# Reshaping a nanobody against a lipocalin-like protein

The target, a lipocalin-like domain-containing protein from Ohtaekwangia: MRALPLLGFLLLFACAEKDLTDLQAAWKIDSVYNYYNGYGLMTYGSDPEIIYHFQPDGRLRMTLDKEFRYLFYELKQDTLTYTDNKSRIVEKFTVLSISDEQLALQKKKTPLFNEKRQDRYEIRYLSKVHED

The starting binder, a nanobody (VHH): QVQLQESGGGLVQPGGSLRLSCAASGSGYIVLMTGWYRQDPGKGRELVALILGNGNTDYAGSVKGRFTISRDNAKNTVYLEMSSLKPEDTAVYYCNAEYALRSGLTEDFWGQGTQVTVSS

This is the structural model for those sequences.
């Protein structure tokens, strides 16, 4: 009886650790899907301008043109949140997928017209940046 | 850098017409959408007309049927043709364009605004 509950907890930790382990890599944006009320447009990055590295210590390193900045990140279930050094939310995404090859992040966007309902969002598709 | 330059504002009588222009300059960007916003003093900006990259348009209910947004790709210019103008159309009008960067992410650019005054 006591061994079964412990074994069940290990399986749950292994699943959560795999998602976090897969996330903890360096990523570049390959494309962004932009959506507005039935109109969708995919835009493509030709070369990564920003490298996103989710570090094991909870920092997000963003590298641009040999300069870098740090934010902090937290992954809770399907929610990925970026915060600054004062714990203010900078970005918040719904994670659509995490694998060893692809990261897809959805960000719902504020409607443009005040008086109308609008479905507006973007999906960022990222791939791993393999070692230098 | 993208720069937006608005023109065509002025003073008109009720029922009159104006044509606003938004000329874009700069390079290396893909336009996702362009919109005309307006703002009364002390209030937030309100989108009144939108043109998407595919040419589809949308309007606020208060201007539908009176305002027309269009794009001239050869001149890299977006127009707002305003007709049957009313005193409540008095505002500063701003052009906004959302562009895709080389990263694939998007960025908004704003003009400095042009005054439209409709007075009896």
């Amino acid at each position: 009886m006591r061994a079964l509950p412990l074994l069940g907890f290990l399986l749950l930790f292994a699943c959560a650790e795999k998602d976090l382990t897969d996330l903890q890599a360096a990523w570049k944006i390959d494309s962004v899907y932009n959506y507005y009320n039935g109109y969708g447009l995919m835009t493509y990055g030709s070369d990564p301008e920003i490298i996103y590295h989710f570090q094991p210590d909870g920092r997000l390193r963003m590298t641009l043109d040999k300069e870098f900045r740090y934010l902090f990140y937290e992954l809770k279930q399907d929610t990925l949140t970026y915060t600054d050094n004062k714990s203010r939310i900078v970005e918040k995404f719904t994670v659509l997928s995490i694998s060893d090859e692809q990261l897809a992040l959805q960000k719902k966007k504020t409607p443009l017209f005040n008086e109308k309902r609008q479905d507006r969002y973007e999906i960022r598709y990222l791939s791993k940046v393999h070692e230098d | 850098q993208v720069q937006l330059q608005e023109s065509g504002g002025g003073l008109v009588q009720p029922g009159g017409s104006l044509r606003l222009s938004c000329a874009a300059s700069g390079s290396g960007y893909i336009v996702l959408m362009t919109g005309w916003y307006r703002q009364d003093p002390g209030k937030g900006r309100e989108l009144v007309a939108l043109i998407l990259g595919n040419g589809n348009t949308d309007y606020a209910g208060s201007v539908k049927g009176r305002f027309t947004i269009s794009r001239d790709n050869a001149k890299n210019t977006v127009y707002l043709e305003m007709s049957s103008l009313k005193p409540e159309d008095t505002a500063v009008y701003y052009c906004n364009a959302e562009y895709a960067l080389r990263s694939g992410l998007t960025e908004d650019f704003w003009g400095q605004g042009t005054q439209v005054t409709v007075s009896s």

The site spans the target's strands, including I29, V32, Y36, Y39, L41 and T43, and loops around S46–I50 and K109–K116. The binder's CDR2 and nearby framework cover target Y36, Y39, L112 and F113, while CDR3 reaches T43, I29 and several basic residues. Numbering is sequential along each chain and follows no antibody scheme.

All structures and outcomes here are computed, not measured. Each variant makes replacements in the working design, the best binder so far.

## 1. Positions 100 and 103

Q: What does A100->V + S103->T do in CDR3?

A: The modelled interface improves, and this becomes the working design. V100 keeps alanine's contact with target T43. Where serine only grazed target I29 and G45, T103 rests against P48 and I50, although binder G104 loses its backbone hydrogen bond to target T43. Threonine's extra methyl plausibly suits that nonpolar patch, but neither replacement can take sole credit.

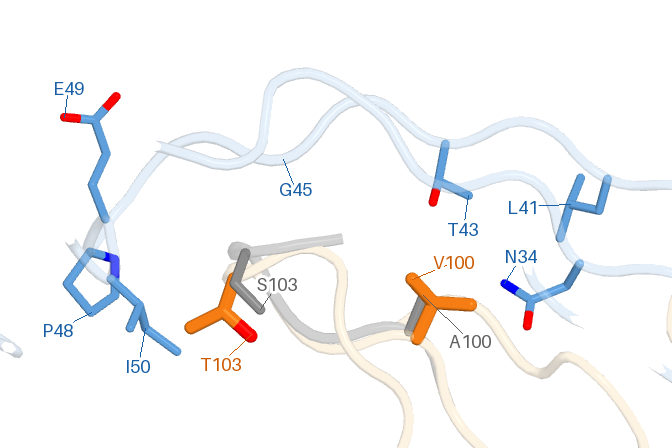
A100->V + S103->T near target T43, P48 and I50, with old side chains gray, new ones orange and target residues blue. In every panel, a dashed line is a polar contact in that particular model; the text follows the consensus of the predictions, so the two can differ.

## 2. Position 54

Q: What happens with N54->W in CDR2?

A: It is predicted to diminish binding. Tryptophan keeps asparagine's contact with target Y39, reaches G40 and L41, and hydrogen-bonds to the G40 backbone. Binder N56 and D58 gain hydrogen bonds too. These added contacts do not explain the loss.

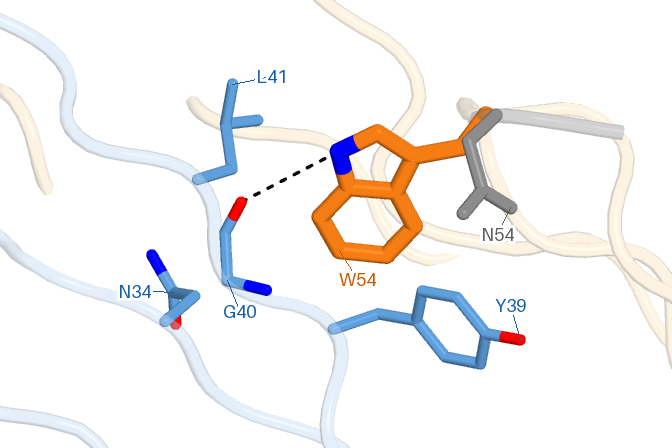
N54->W beside target Y39, G40 and L41.

## 3. Positions 52 and 98

Q: How does L52->R + E98->Y fare?

A: The predicted loss is large, and the binder cannot be placed reliably. In the working design, L52 lies against target Y36 and Y39, and E98 forms salt bridges with target K109 and R120. Putting charge into a nonpolar contact could be costly, as could removing the acid from those bridges.

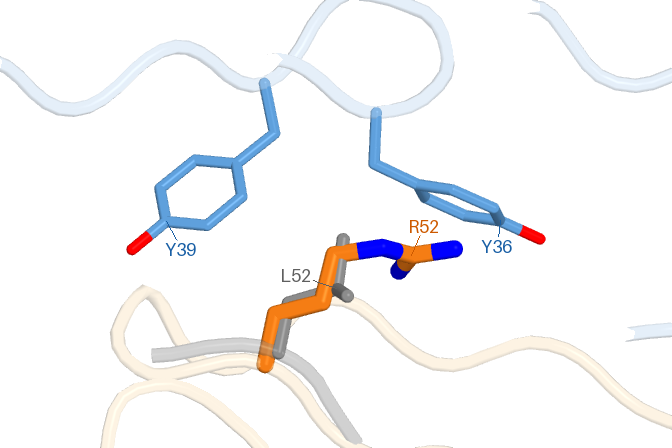
L52->R laid onto the earlier design's pose, beside target Y36 and Y39.

## 4. Positions 100 and 102

Q: What follows from V100->Y + R102->K?

A: The modelled interface deteriorates sharply. Tyrosine keeps valine's contact with target T43 and adds hydrogen bonds to N34 and the L41 backbone. K102 bonds through its backbone to target S46, which arginine only brushed. The ring may be too bulky here, though the contacts themselves reveal no penalty.

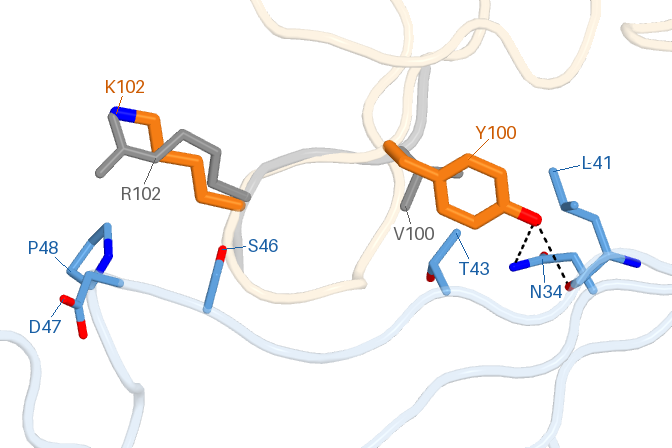
V100->Y + R102->K with target N34, L41, T43 and S46.

## 5. Position 104

Q: What comes of adding a side chain with G104->L?

A: A predicted gain, and L104 joins the working design. Glycine scarcely met target V32 and G45, whereas leucine nestles among I29, S31, V32, T43, Y44 and S46. Binder T103 also gains a backbone hydrogen bond to target S46. Leucine probably fills a partly hydrophobic space that glycine left empty.

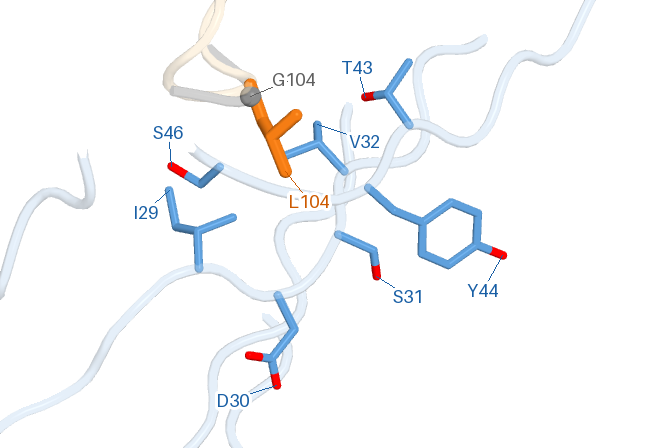
G104->L among target I29, S31, V32, T43, Y44 and S46.

## 6. Positions 50 and 103

Q: Where does L50->V + T103->Y lead?

A: To a large predicted loss. Leucine touched target Y36, L112 and F113, but the shorter valine reaches only F113. Y103 retains target S46 and I50 while giving up P48. Elsewhere, the hydrogen bond from binder T106 to target K109 disappears. Thinner packing at either position could be responsible.

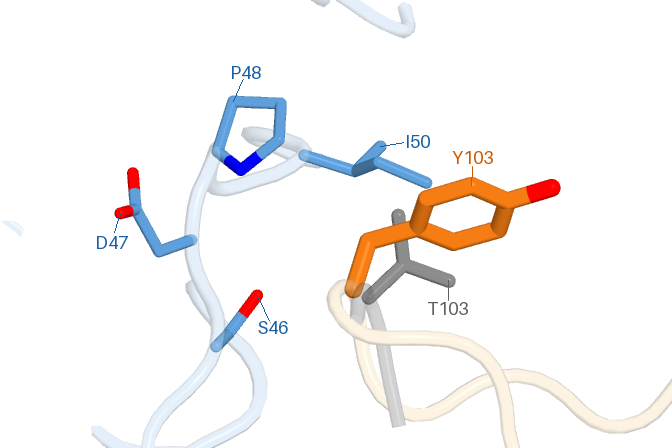
T103->Y beside target S46, P48 and I50.

## 7. Positions 59 and 102

Q: What about Y59->T + R102->I?

A: The modelled interface deteriorates. Both positions keep their backbone hydrogen bonds, to target K116 and D47 respectively, and isoleucine adds packing against D47 and P48. However, binder T103 loses its bond to target S46, and binder L105 leaves target R124. The new packing may come at its neighbors' expense.

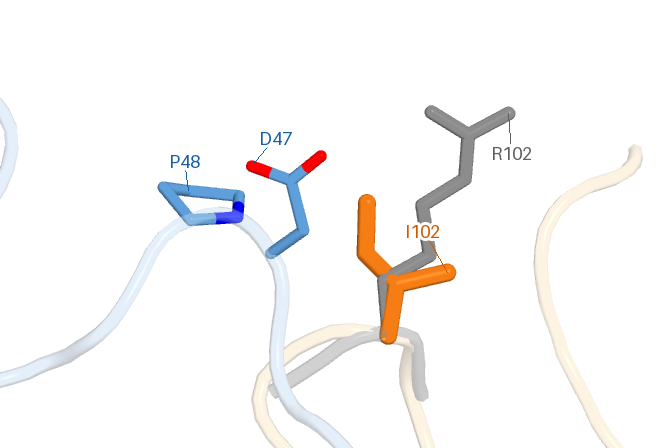
R102->I next to target D47 and P48.

## 8. Positions 54 and 105

Q: How does the interface respond to N54->E + L105->A?

A: Predicted binding diminishes greatly. Glutamate barely reaches target Y39, where asparagine rested, and alanine keeps none of leucine's packing against target I50 and R124. New contacts elsewhere, including a hydrogen bond from binder T106 to target E122, do not compensate. Losing leucine's nonpolar surface is a likely contributor.

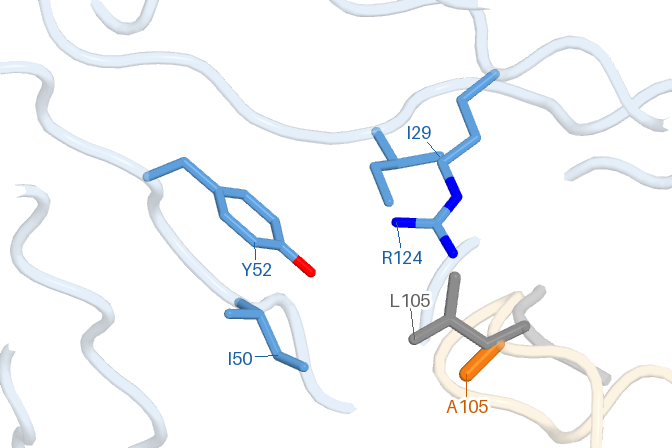
L105->A with target I29, I50, Y52 and R124.

## 9. Positions 52 and 100

Q: What do the aromatic rings of L52->W + V100->Y bring?

A: A large predicted loss. W52 keeps target Y36 but trades Y39 for L112. Y100 adds target V32 to its T43 contact and hydrogen-bonds to N34, while binder E98 loses its salt bridges to target K109 and R120. This second setback with Y100 suggests limited room, although tyrosine has a partner replacement each time.

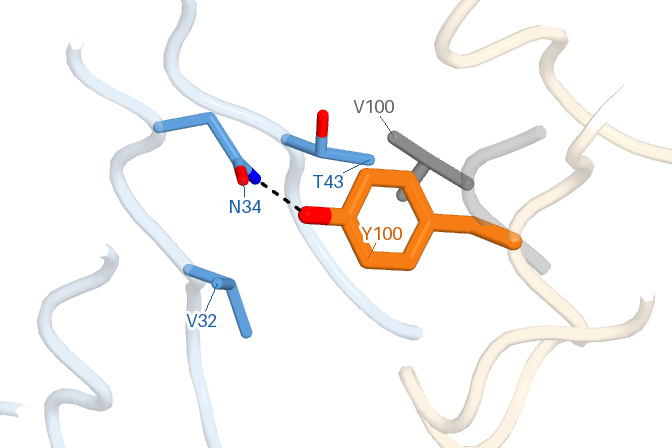
V100->Y near target V32, N34 and T43.

## 10. Position 100

Q: What does V100->I do alone?

A: Predicted binding stays about the same, so the working design keeps valine. Isoleucine sits against target T43 as valine does, suggesting that either branched aliphatic residue serves. Binder L32 loses contact with target L41 at no evident net cost.

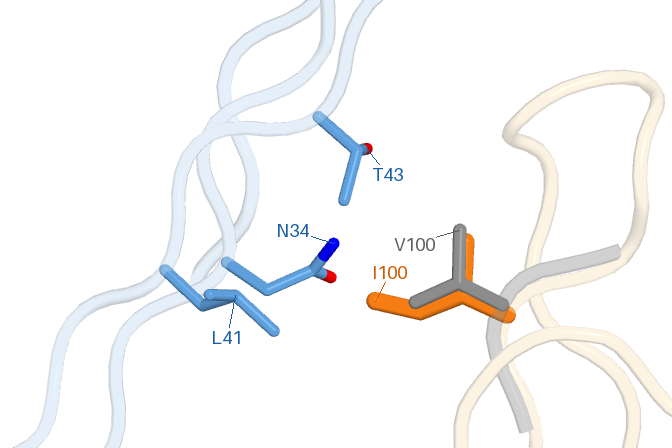
V100->I beside target N34, L41 and T43.

## 11. Position 29

Q: What is the effect of Y29->L in the binder's CDR1?

A: The modelled interface is essentially unchanged, and tyrosine stays. Neither side chain makes lasting contact with the target, which probably explains the indifference.

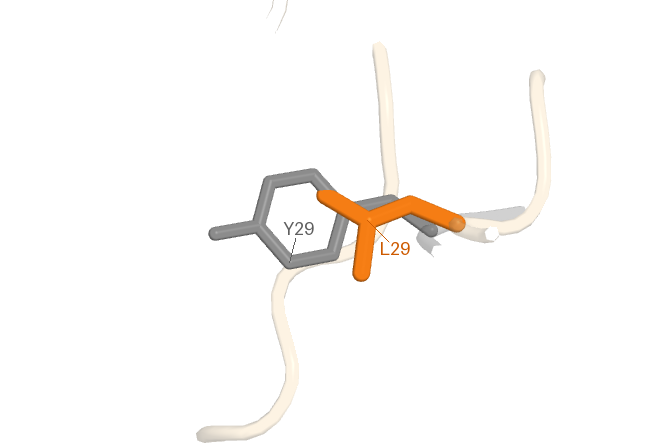
Y29->L, with no target residue close enough to draw.

## 12. Positions 59 and 103

Q: How does Y59->M + T103->R compare?

A: It gives a predicted loss. M59 preserves the backbone bond to target K116. R103 holds target S46 and I50 but, like tyrosine earlier, loses P48. Binder M33 and L105 part from target L112 and R124 respectively, and binder T106 switches from target K109 to N34. A long side chain may fit this loop less neatly than threonine.

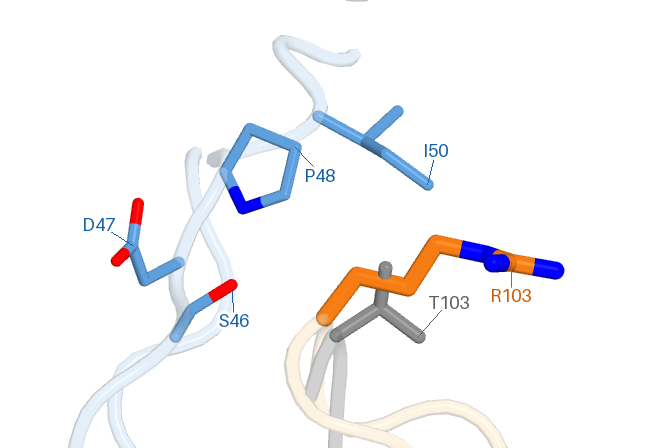
T103->R near target S46, P48 and I50.

## 13. Positions 104 and 105

Q: What happens when L104->V + L105->M exchanges hydrophobic shapes?

A: The modelled interface deteriorates markedly. Valine keeps target V32, T43 and Y44 and picks up G45, but misses I29, S31 and S46. Methionine retains target R124 without I50, which binder T103 also loses. Hydrophobicity alone seems insufficient; reach and shape probably matter too.

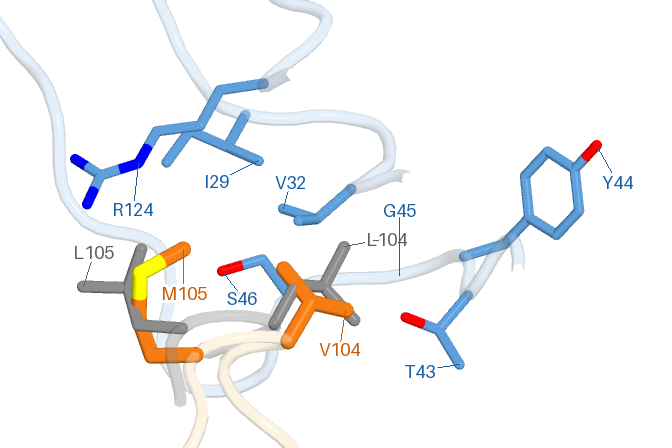
L104->V + L105->M with target I29, V32, T43 and R124.

## 14. Position 104

Q: And an acidic side chain, L104->D?

A: This is predicted to diminish binding greatly. Of leucine's target partners, only I29 remains. Aspartate branches much as leucine does, but its charge is costly to remove from water, so this single replacement suggests that the space favors nonpolar atoms.

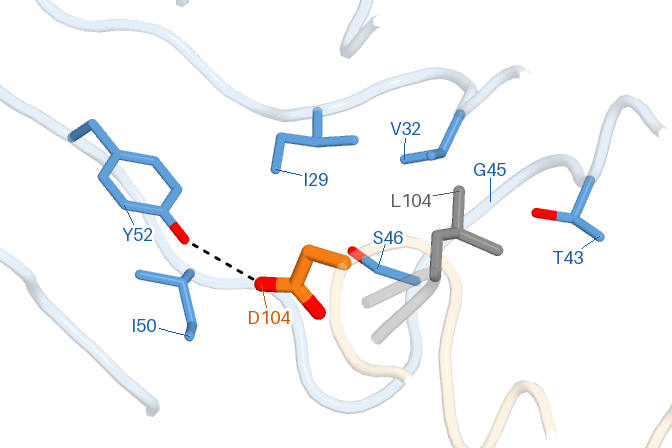
L104->D among target I29, V32, T43 and S46.

## 15. Positions 102 and 105

Q: What results from R102->A + L105->W?

A: Predicted binding falls steeply. Alanine preserves arginine's backbone bond to target D47. Tryptophan keeps target I50 and hydrogen-bonds to target Y52 but loses R124, and binder T103 comes away from target I50. The large ring may unsettle the loop, though removing arginine could also contribute.

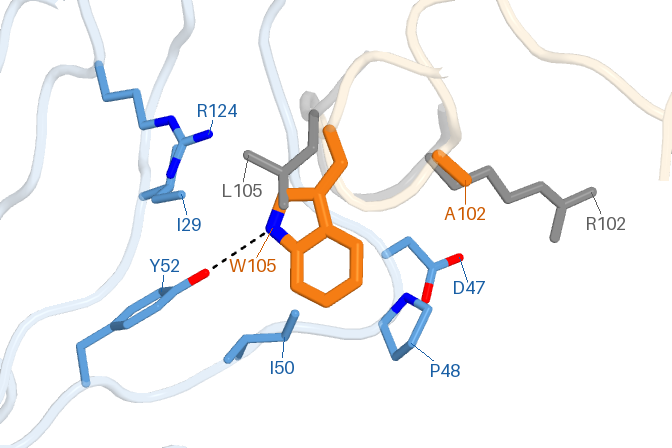
R102->A + L105->W near target D47, I50, Y52 and R124.

## 16. Positions 54 and 100

Q: Where does N54->D + V100->I leave the interface?

A: About level in the prediction, so neither replacement is kept. Aspartate, close to asparagine in size, still lies against target Y39, and isoleucine still meets target T43. Binder L32 again loses target L41, as with V100->I alone.

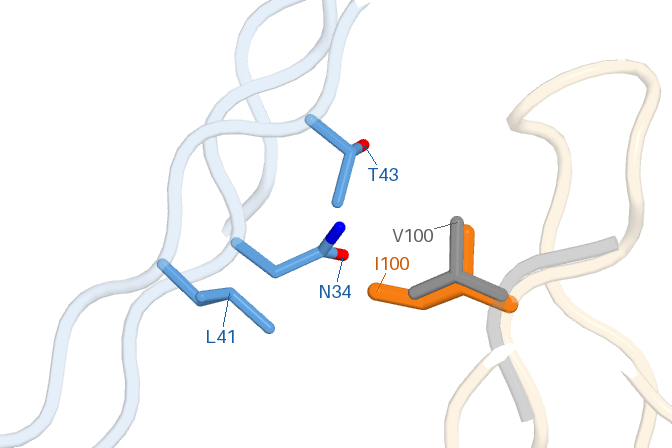
V100->I with target N34, L41 and T43.

## 17. Positions 103 and 105

Q: How does T103->F + L105->I turn out?

A: The modelled interface deteriorates substantially. Both new residues touch target I50, but F103 lacks threonine's contact with target P48 and its backbone bond to S46, while I105 lacks leucine's contact with target R124. Binder T106 again trades target K109 for N34. Either change of shape could be shifting CDR3.

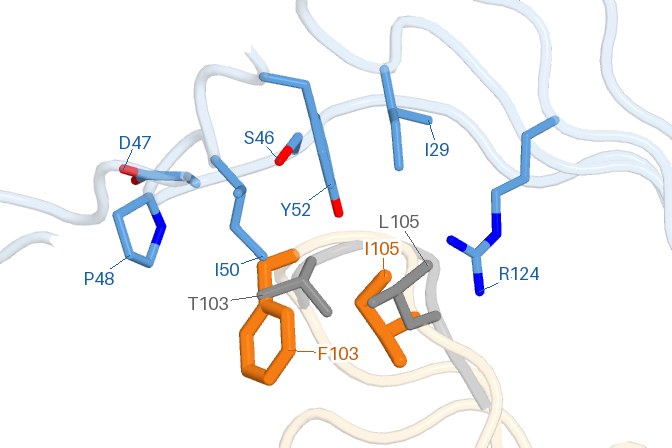
T103->F + L105->I beside target S46, P48, I50 and R124.

## 18. Positions 58 and 59

Q: What does moving a charge with D58->Q + Y59->D do?

A: There is no appreciable predicted change, and the working design stands. Q58 stays against target F113 and exchanges the K116 salt bridge for hydrogen bonds to target E115 and Q118. D59 loses the backbone bond to target K116 and only skims F113. The new bonds may offset the lost ones.

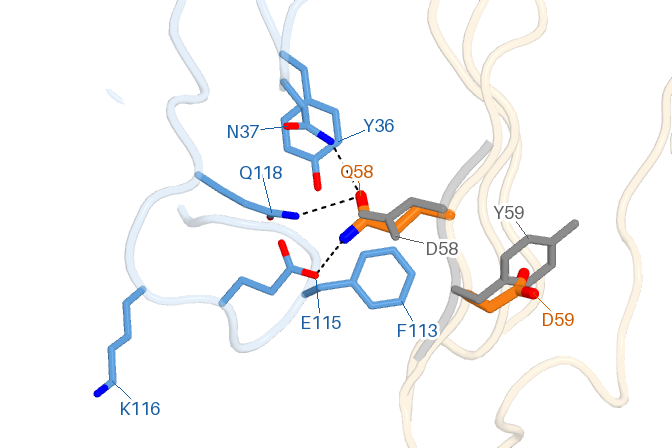
D58->Q + Y59->D near target F113, E115, K116 and Q118.

## The resulting design and the target's preferences

The best design carries A100->V + S103->T + G104->L, together predicted to boost binding greatly over the start, with a confidently modelled interface.

Its sequence: QVQLQESGGGLVQPGGSLRLSCAASGSGYIVLMTGWYRQDPGKGRELVALILGNGNTDYAGSVKGRFTISRDNAKNTVYLEMSSLKPEDTAVYYCNAEYVLRTLLTEDFWGQGTQVTVSS

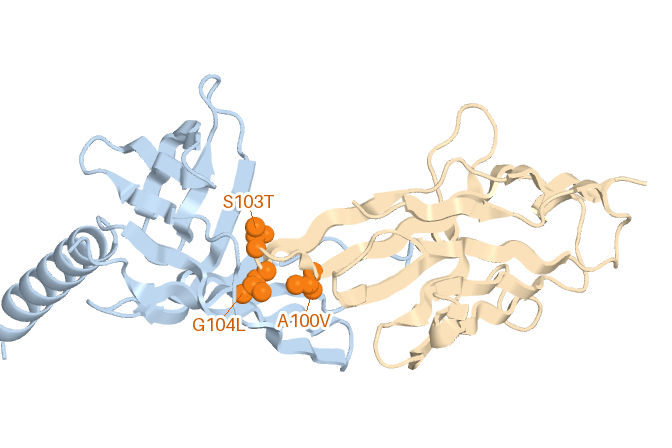
The whole final complex, with the target pale blue, the binder pale orange and side chains that differ from the start as orange spheres.

The predictions favor a closely fitted, largely nonpolar CDR3 tip. The clearest evidence is at binder position 104, where leucine against target I29, V32, T43 and Y44 outperforms both glycine and aspartate. Position 100 accepts valine or isoleucine against target T43. Paired replacements suggest, less firmly, compact threonine at 103 for target P48 and I50, and leucine at 105 for target I50 and R124.

Around that tip, the favored design keeps acidic E98 beside target K109 and R120, and leucines at 47, 50 and 52 over the target patch of Y36, Y39, L112 and F113, although none is tested alone. There is more freedom at binder positions 29, 58 and 59, and position 54 accepts asparagine or aspartate.

The predictions argue against aspartate at 104 and tryptophan at 54 and, more tentatively, against tyrosine at 100, bulky residues at 103 and replacing L105. On this target they favor side chains that fit while preserving their neighbors' contacts over those that simply touch more.